The surface covered by the nanobody lay across strands, loops and helices of a WGR domain-containing protein from Lysobacter maris. It comprised an acidic loop bearing a phenylalanine, neighbouring aromatic side chains, and a helical arginine and proline. All structures and binding effects described here came from computation rather than laboratory measurement.

Target sequence: MAPGKGEHFATRDIYIDYDFEEVTYRWDHRLRRIYVRFYGEIESPGAVPHDNRPFTDALRFGREITRGDYERGFPRG

Starting nanobody: QVQLQESGGGLVQAGGSLRLSCVASGRIFSDNAMVWFRQAPGKERKFVAAIRHTKIQYAESVKGRFTISRDNAKNTVHLQMNSLKPEDTAVYYCHSEFIRRGLYYWGKGTQVTVSS

Predicted structure:
């Protein structure tokens, strides 16, 4: 089940693991920006567009994770 | 440059089966996801199924009826469609995506028509 949508995107940061594509995402609610962190890497520089289809797929098919999980990175060993 | 060519569409009665194929002409990286979308007249393109490595995703409306598979040696992905319903009527598009490289390709589509 994809993470919820709507008003909680306005009030907190959200972190998503999309195992199918081996990628994670961070929603920064204050800047209203999406950042990408691929498995085995550090967070990529620069934001991605809000209508980025891989991010939309991650919302639908991925799972919400904690900030700590995102910052430790994937995969889990 | 990569081109995707779908085949296997046609007219079939409800309850029947079709097998779609998508052949890539050009280099497809092993990390690419291969995805089927479909578009009914007057509607937005909708996700059907995807495969990447050994991982597979299905839209809920097709689970248990459709099976996606991939033959990397032949640069081909298949969609076996069983227990077809009139609401499966659409143009089916093959799509290739490699997010890490920003590489995305679309096929031209193949028509599937399911009569009641």
């Amino acid at each position: 089940m994809a993470p919820g949508k709507g008003e909680h995107f306005a009030t907190r940061d959200i972190y998503i693991d999309y195992d199918f594509e081996e990628v994670t995402y961070r929603w920064d609610h204050r800047l209203r920006r999406i950042y990408v962190r691929f498995y085995g890497e550090i967070e990529s520089p620069g934001a991605v567009p809000h209508d980025n289809r891989p991010f939309t797929d991650a919302l639908r098919f991925g799972r919400e994770i904690t900030r700590g999980d995102y910052e430790r990175g994937f995969p889990r060993g | 440059q990569v081109q995707l060519q779908e085949s296997g569409g046609g007219l079939v009665q409800a309850g029947g089966s079709l097998r779609l194929s998508c052949v890539a002409s050009g280099r497809i990286f092993s990390d690419n996801a291969m995805v089927w979308f479909r578009q009914a007249p007057g509607k937005e393109r909708k996700f059907v199924a995807a495969i990447r490595h050994t991982k597979i995703q299905y839209a809920e409306s097709v689970k248990g009826r459709f099976t996606i598979s991939r033959d990397n040696a032949k640069n081909t992905v298949h969609l076996q469609m069983n227990s077809l319903k009139p609401e499966d009527t659409a143009v089916y598009y093959c799509h290739s995506e490699f997010i890490r490289r920003g590489l995305y390709y679309w096929g031209k589509g193949t028509q599937v028509t399911v009569s009641s």

Numbering is sequential along each chain, not by an antibody scheme. Each mutant was made from the parent, the best design at that point, and compared with it.

In the starting binder, Ala33 of CDR1 and Ala50, Arg52, Lys55 and Gln57 of CDR2 surrounded target Phe20. CDR3 reached target Phe38, Glu41, Arg53 and Pro54, while the binder's framework residues Phe37 and Phe47 rested on target Arg53 and Phe61, respectively.

The first mutant combined p.Lys55Leu and p.Ile99Gln. The lysine had bonded to target Asp19 and lain against Phe20, and the isoleucine had packed on target Glu21, Phe38 and Pro54. Against the parent, predicted binding was weaker. Leucine kept only the Phe20 contact, while glutamine gave up Glu21 and hydrogen-bonded to target Tyr25. The new bond probably could not offset the losses, which included a salt bridge from binder Arg52 and a hydrogen bond from binder His95.

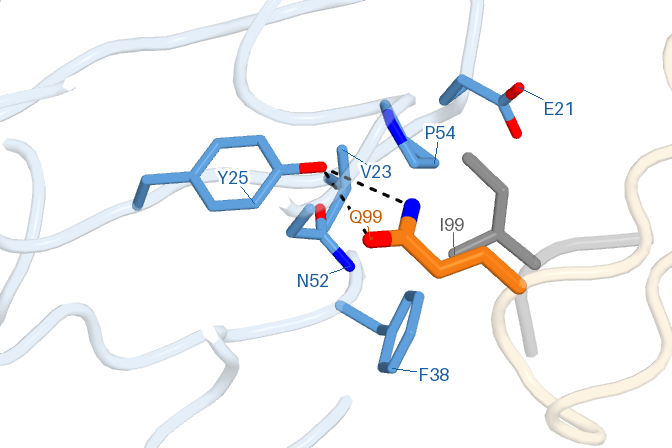
The replacement p.Ile99Gln near target Tyr25, Phe38 and Pro54, with the old side chain gray, the new one orange and target residues blue. The close-ups each come from a single predicted structure, whose polar contacts are dashed; the discussion ignores those that don't recur across predictions.

Next came p.Ala33Ser, p.Ile51Leu, p.Arg100His and p.Tyr104Phe. The alanine had packed on target Phe20, and the arginine had lain on target Phe38 while pairing with Glu41; the other two scarcely reached the target. With these replacements, binding was expected to be poorer. Serine traded Phe20 for a hydrogen bond to target Glu21, and histidine held Glu41 by a hydrogen bond without the charge pairing. Either exchange could have been costly.

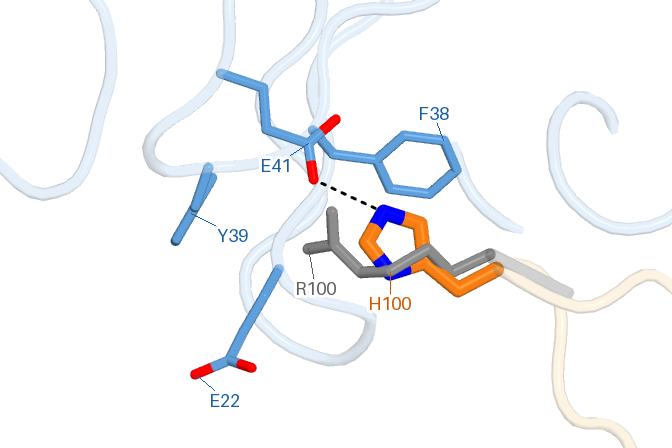
The replacement p.Arg100His beside target Phe38 and Glu41.

In p.Ile99His with p.Tyr104Met, the old isoleucine had sat against target Glu21, Phe38 and Pro54, which the tyrosine just grazed. The pair was modelled as strongly affinity-reducing. No reliable complex emerged, although a polar ring plausibly fitted the largely nonpolar patch badly.

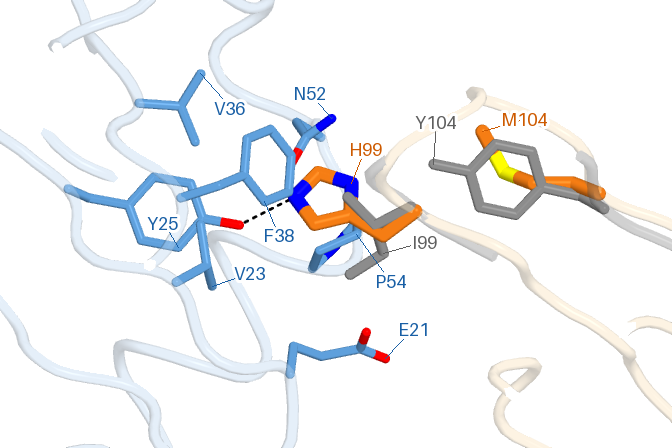
The replacements p.Ile99His and p.Tyr104Met near target Glu21, Phe38 and Pro54.

CDR2 then received p.Ala50Met, p.Arg52Ile, p.Lys55Phe and p.Ile56Trp. All four old residues had bordered target Phe20, the isoleucine only faintly, and the arginine and lysine had formed salt bridges to the acidic loop. Relative to the parent, predicted binding was far weaker. The binder could not be placed with confidence; removing two positive charges and adding bulk were both possible causes.

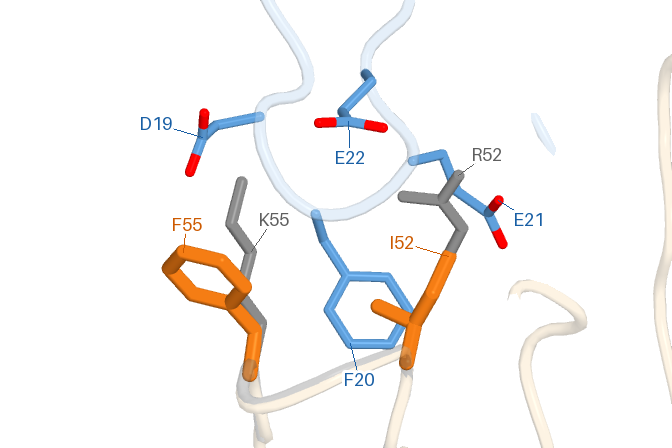
The replacements p.Arg52Ile and p.Lys55Phe, laid onto the parent's pose beside target Asp19, Phe20, Glu21 and Glu22.

The replacements p.Ile56Thr and p.Tyr104Glu altered residues that had only brushed target Phe20 and Pro54, respectively. With both made, binding was predicted to be better, and this mutant became the parent. Threonine stayed peripheral, glutamate lay just within reach of target Arg53, and binder Ile99 gained contact with target Val23. Charge attraction to Arg53 may have helped, though neither replacement was tried alone.

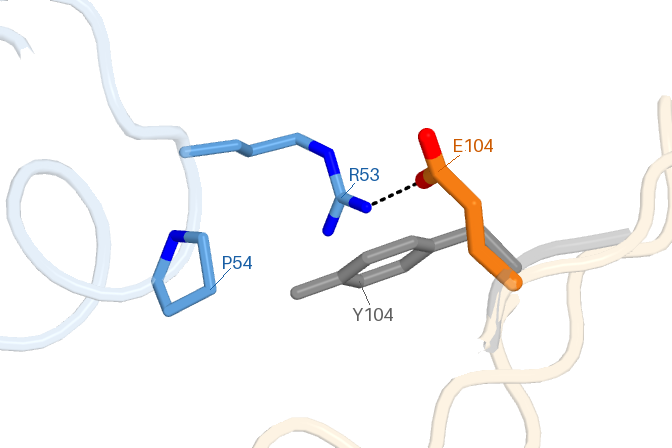
The replacement p.Tyr104Glu near target Arg53 and Pro54.

Another mutant carried p.Gln57Ile and p.Arg100Phe. The glutamine had hydrogen-bonded to target Tyr18 and packed among Tyr18, Phe20 and Phe61, while the arginine had engaged target Phe38 and Glu41. The computed effect was a large reduction in affinity. The binding geometry was uncertain, but phenylalanine could not have preserved the salt bridge.

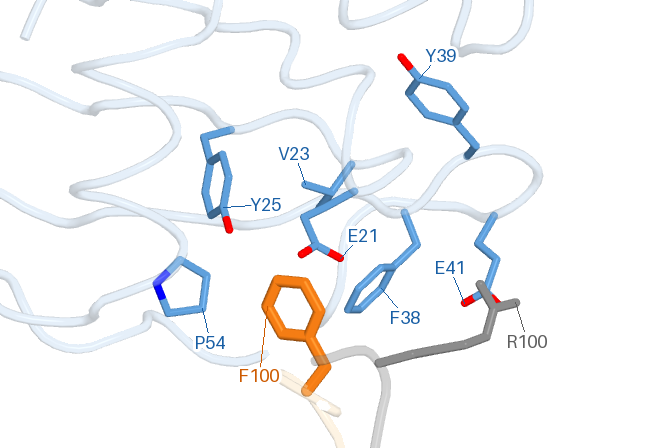
The replacement p.Arg100Phe near target Phe38, Tyr39 and Glu41.

The pair p.Lys55Ile and p.Gln57Arg changed the lysine that paired with target Asp19 and the glutamine among the three aromatic rings. Set against the parent, modelled binding was much weaker. Isoleucine stayed on target Phe20, and arginine took over the bridge to Asp19 but lost Tyr18. Restoring the charge pair from another position apparently did not compensate for disturbing the aromatic cluster.

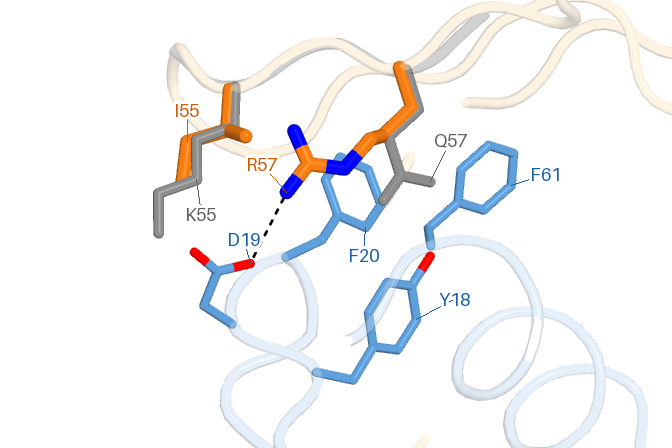
The replacements p.Gln57Arg and p.Lys55Ile beside target Tyr18, Asp19, Phe20 and Phe61.

In CDR3, p.His95Arg and p.Ile99Leu replaced a histidine hydrogen-bonded to target Arg53 and an isoleucine touching target Glu21, Val23, Phe38 and Pro54. Binding was expected to be poorer with this pair. Leucine kept all four partners, whereas the new arginine put a positive charge beside Arg53, making repulsion the likelier cause.

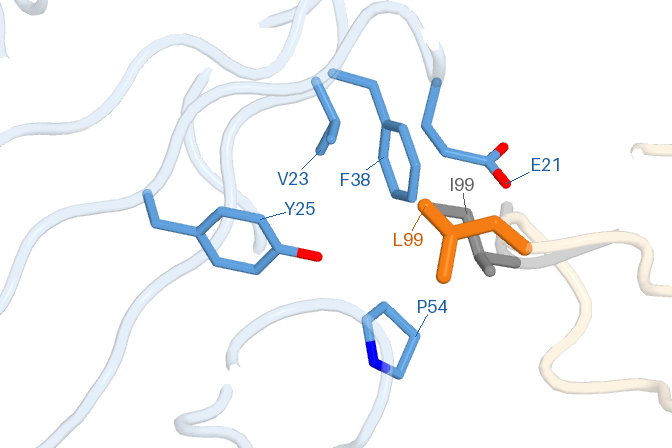
The replacement p.Ile99Leu among target Glu21, Val23, Phe38 and Pro54.

The following mutant joined p.His53Leu, p.Gln57Leu, p.Glu97Leu and p.Ile99Leu. The histidine had hardly touched target Glu22, while the glutamine and isoleucine occupied their respective nonpolar patches. The glutamate had paired with target Arg53 but also lay near target Glu21 and Asp57. The combination was predicted to enhance affinity and was carried forward.

Binder Leu57 kept all three aromatic partners without the hydrogen bond, Leu99 preserved the existing packing, and Leu53 and Leu97 made only marginal contact. Relief of repulsion between acids may have outweighed the lost salt bridge, and leucine may have suited the aromatic cluster better, but these contributions could not be separated.

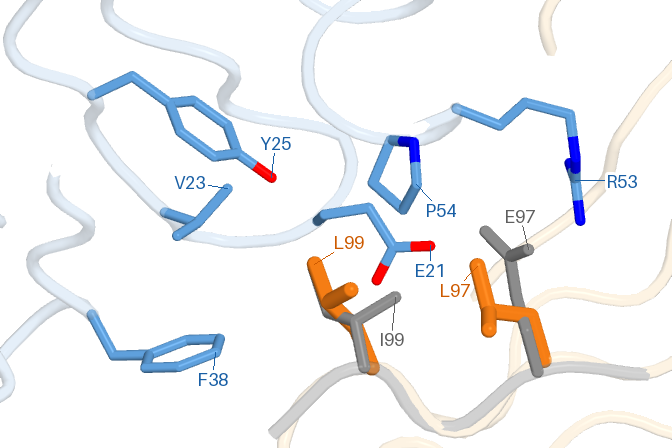
The replacements p.Ile99Leu and p.Glu97Leu near target Glu21, Phe38, Arg53 and Pro54.

Then came p.Arg52Tyr, p.Lys55Arg, p.Leu57Val and p.His95Tyr. The old arginine and lysine had gripped the target's acidic loop, the leucine its aromatic cluster, and the histidine its Arg53. Compared with the parent, predicted binding was far weaker. No dependable arrangement was found, and the loss of binder Arg52's salt bridges was only one candidate explanation.

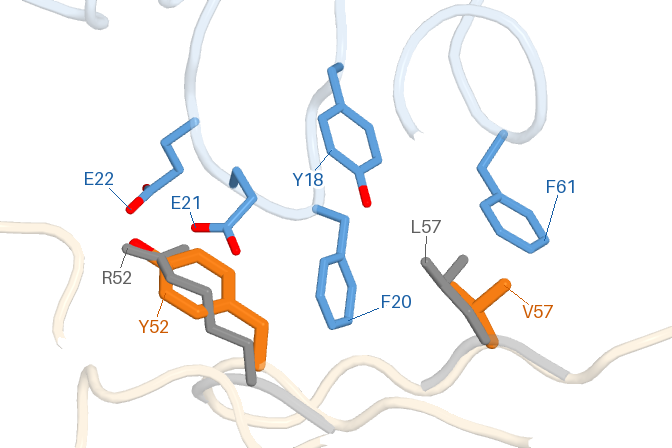
The replacements p.Arg52Tyr and p.Leu57Val, laid onto the parent's pose near target Tyr18, Phe20, Glu21, Glu22 and Phe61.

The replacements p.Tyr58Phe and p.Phe98His concerned a tyrosine that skimmed target Phe61 and a phenylalanine with no lasting partner. With these made, computed binding was better, and the mutant became the new parent. Neither position gained a contact, so the interface offered no explanation.

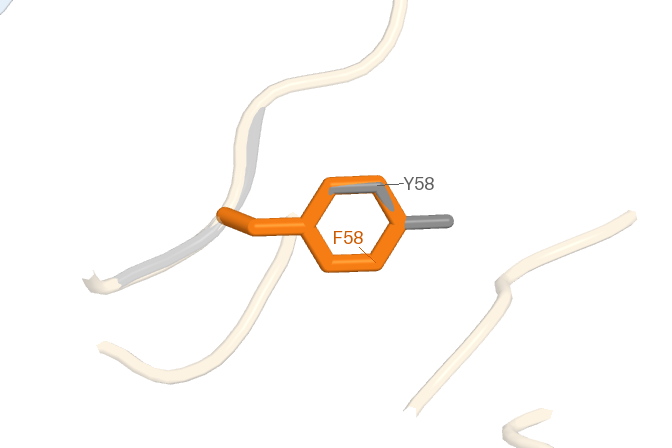
The replacement p.Tyr58Phe, with no target residue close enough to be drawn.

In p.Leu57Met with p.Leu99Phe, the first leucine had packed on target Tyr18, Phe20 and Phe61, and the second on target Glu21, Val23, Phe38 and Pro54. The pair was modelled as sharply affinity-reducing. Yet every partner remained, and phenylalanine added target Tyr25 and Val36. The larger ring may have crowded its site, or flexible methionine may have packed less well.

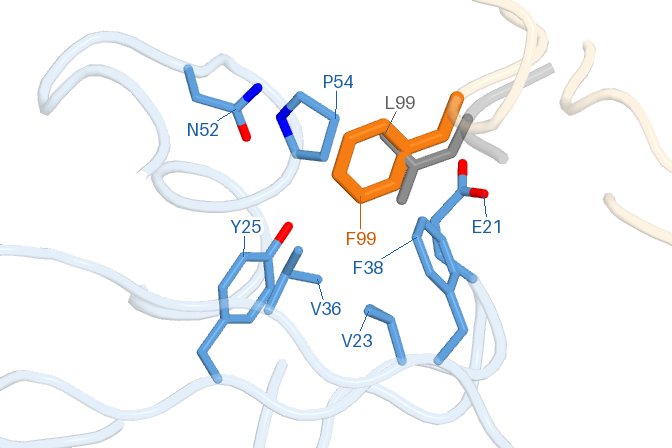
The replacement p.Leu99Phe among target Val23, Tyr25, Val36, Phe38 and Pro54.

The same two leucines, each seated in its nonpolar patch, next underwent p.Leu57Tyr and p.Leu99Gly. Against the parent, binding was predicted to be much weaker. The model settled on no trustworthy pose. Glycine would have left the patch at target Phe38 unfilled, while tyrosine added bulk at the other.

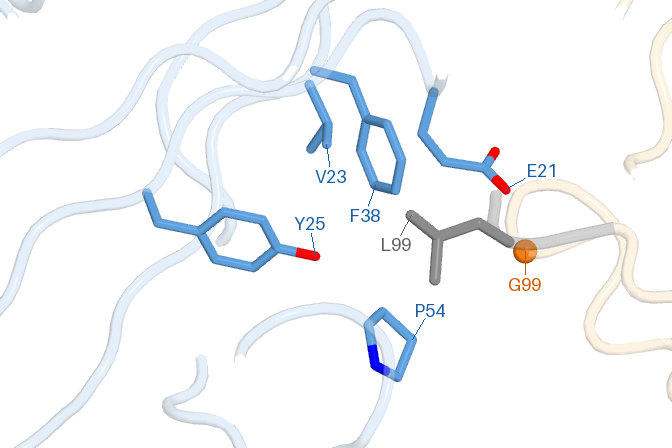
The replacement p.Leu99Gly, laid onto the parent's pose near target Val23, Phe38 and Pro54.

The pair p.Lys55Gly and p.Leu57Phe altered a lysine that by then only packed on target Phe20, along with the leucine in the aromatic cluster. With these replacements, far poorer binding was expected. The docking was again uncertain; lost cover over Phe20, a looser loop or an oversized ring could each have contributed.

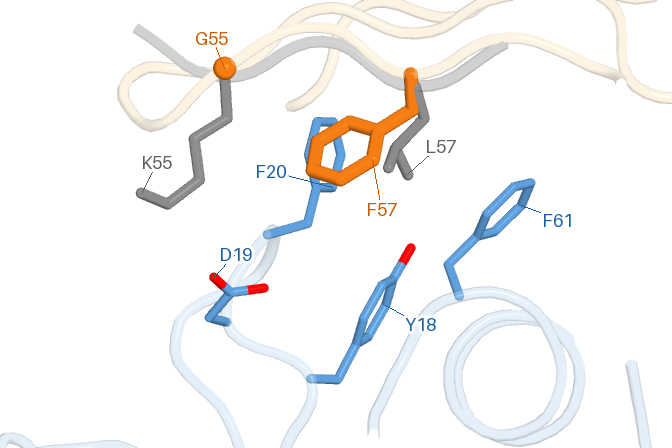
The replacements p.Leu57Phe and p.Lys55Gly, laid onto the parent's pose beside target Tyr18, Phe20 and Phe61.

The replacements p.Ile51Leu and p.Thr56Tyr involved two residues at the fringe of target Phe20. They were predicted to be roughly affinity-neutral, and the parent was retained. Both new side chains remained just as peripheral, which probably explained the tolerance.

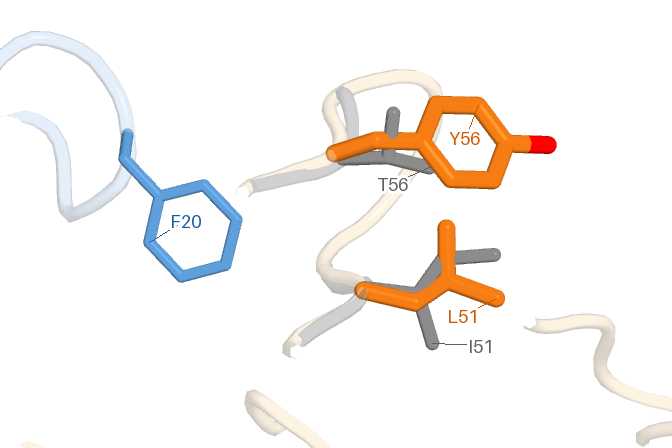
The replacements p.Ile51Leu and p.Thr56Tyr near target Phe20.

Next, p.Ala33Leu and p.Leu99Phe enlarged the alanine on target Phe20 and the leucine on target Glu21, Val23, Phe38 and Pro54. Relative to the parent, computed binding was far weaker. The new leucine still touched Phe20, but phenylalanine shifted from Glu21 and Val23 toward target Tyr25, Val36 and Asn52. Binder Arg52 lost its bridge to Glu21, suggesting that added bulk had displaced the acidic loop.

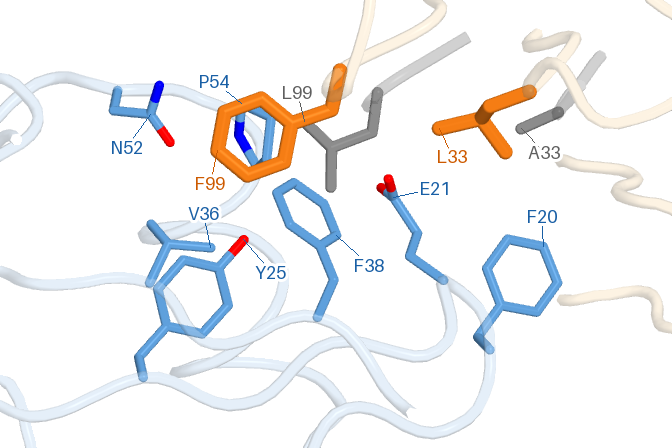
The replacements p.Leu99Phe and p.Ala33Leu near target Phe20, Tyr25, Val36 and Phe38.

In p.Ala33Glu with p.Glu104Pro, the alanine had rested on target Phe20, and the glutamate had by then formed a salt bridge with target Arg53. With both made, binding was predicted to be poorer. Proline had no stable partner, and the new glutamate, though still on Phe20, approached target Glu21 and Asp57. An attraction had apparently been exchanged for a repulsion.

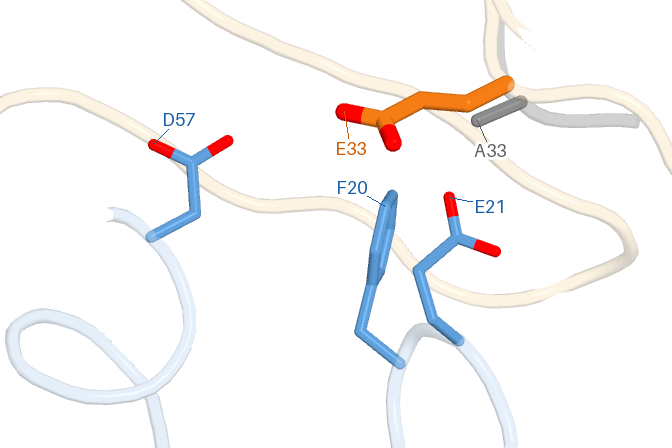
The replacement p.Ala33Glu near target Phe20, Glu21 and Asp57.

The pair p.Arg52Ser and p.Arg100Lys replaced two arginines. The first had hydrogen-bonded to the backbone of target Phe20 and bridged to Glu21 and Glu22; the second had engaged target Phe38 and Glu41. The modelled effect was a large loss of affinity. Lysine preserved both its interactions, whereas serine merely touched Phe20, pointing to binder Arg52 as the more probable loss.

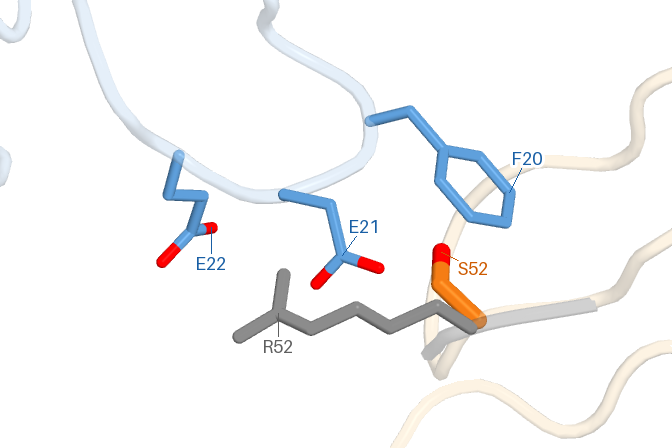
The replacement p.Arg52Ser beside target Phe20, Glu21 and Glu22.

The replacements p.Leu57Tyr and p.Phe58Ile changed the leucine among target Tyr18, Phe20 and Phe61, and a phenylalanine that only grazed Phe61. Against the parent, predicted binding was much weaker. Tyrosine hydrogen-bonded to the Phe61 backbone but lost Tyr18, and isoleucine made no consistent contact. The ring may have been too long to sit where leucine had.

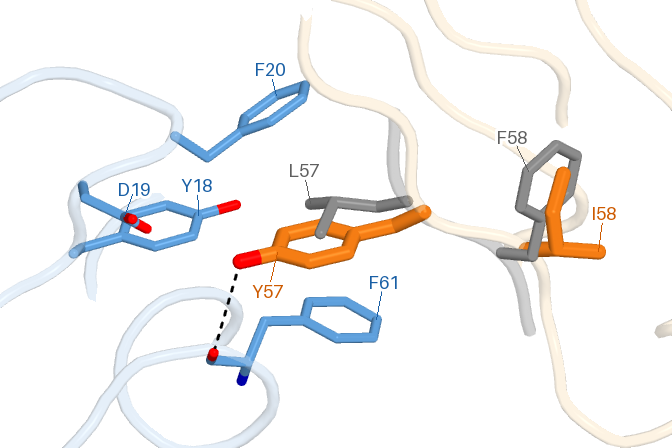
The replacements p.Leu57Tyr and p.Phe58Ile near target Tyr18, Phe20 and Phe61.

The best design overall therefore carried p.His53Leu, p.Ile56Thr, p.Gln57Leu, p.Tyr58Phe, p.Glu97Leu, p.Phe98His, p.Ile99Leu and p.Tyr104Glu. It was predicted to bind far better than the starting nanobody, with a confidently modelled interface.

Final nanobody: QVQLQESGGGLVQAGGSLRLSCVASGRIFSDNAMVWFRQAPGKERKFVAAIRLTKTLFAESVKGRFTISRDNAKNTVHLQMNSLKPEDTAVYYCHSLHLRRGLEYWGKGTQVTVSS

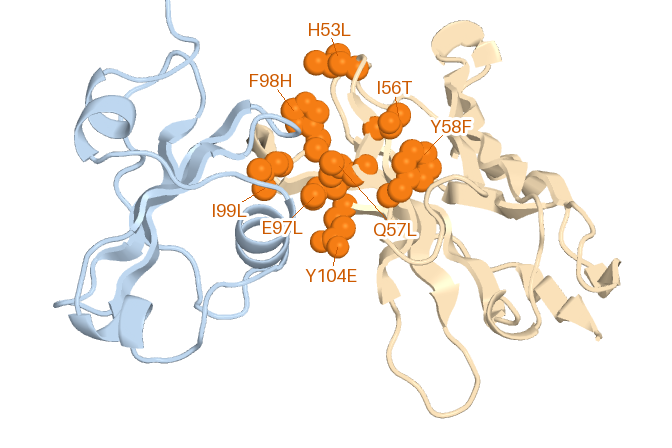
The whole final complex, with the target pale blue, the binder pale orange and side chains differing from the start as orange spheres.

Because replacements always came in groups, the preference at any single position remained an inference. The predictions favored medium-sized aliphatic side chains in two places: leucine at binder position 57, against target Tyr18, Phe20 and Phe61, and leucine or isoleucine at position 99, against target Val23, Phe38 and Pro54. Every mutant with an aromatic ring at either position fared much worse, even when it touched more of the target. Around target Phe20, the favored binder kept small alanines at 33 and 50 and lysine at 55, while its framework Phe37 and Phe47 covered target Arg53 and Phe61.

The predictions also favored matched charges: arginine at binder position 52 for target Glu21 and Glu22, a positive residue at 100 for target Glu41, and glutamate at 104 with histidine at 95 for target Arg53. They disfavored acids at binder positions 33 and 97, near target Glu21 and Asp57, a positive charge at 95, and new hydrogen bonds gained at the expense of established packing or salt bridges.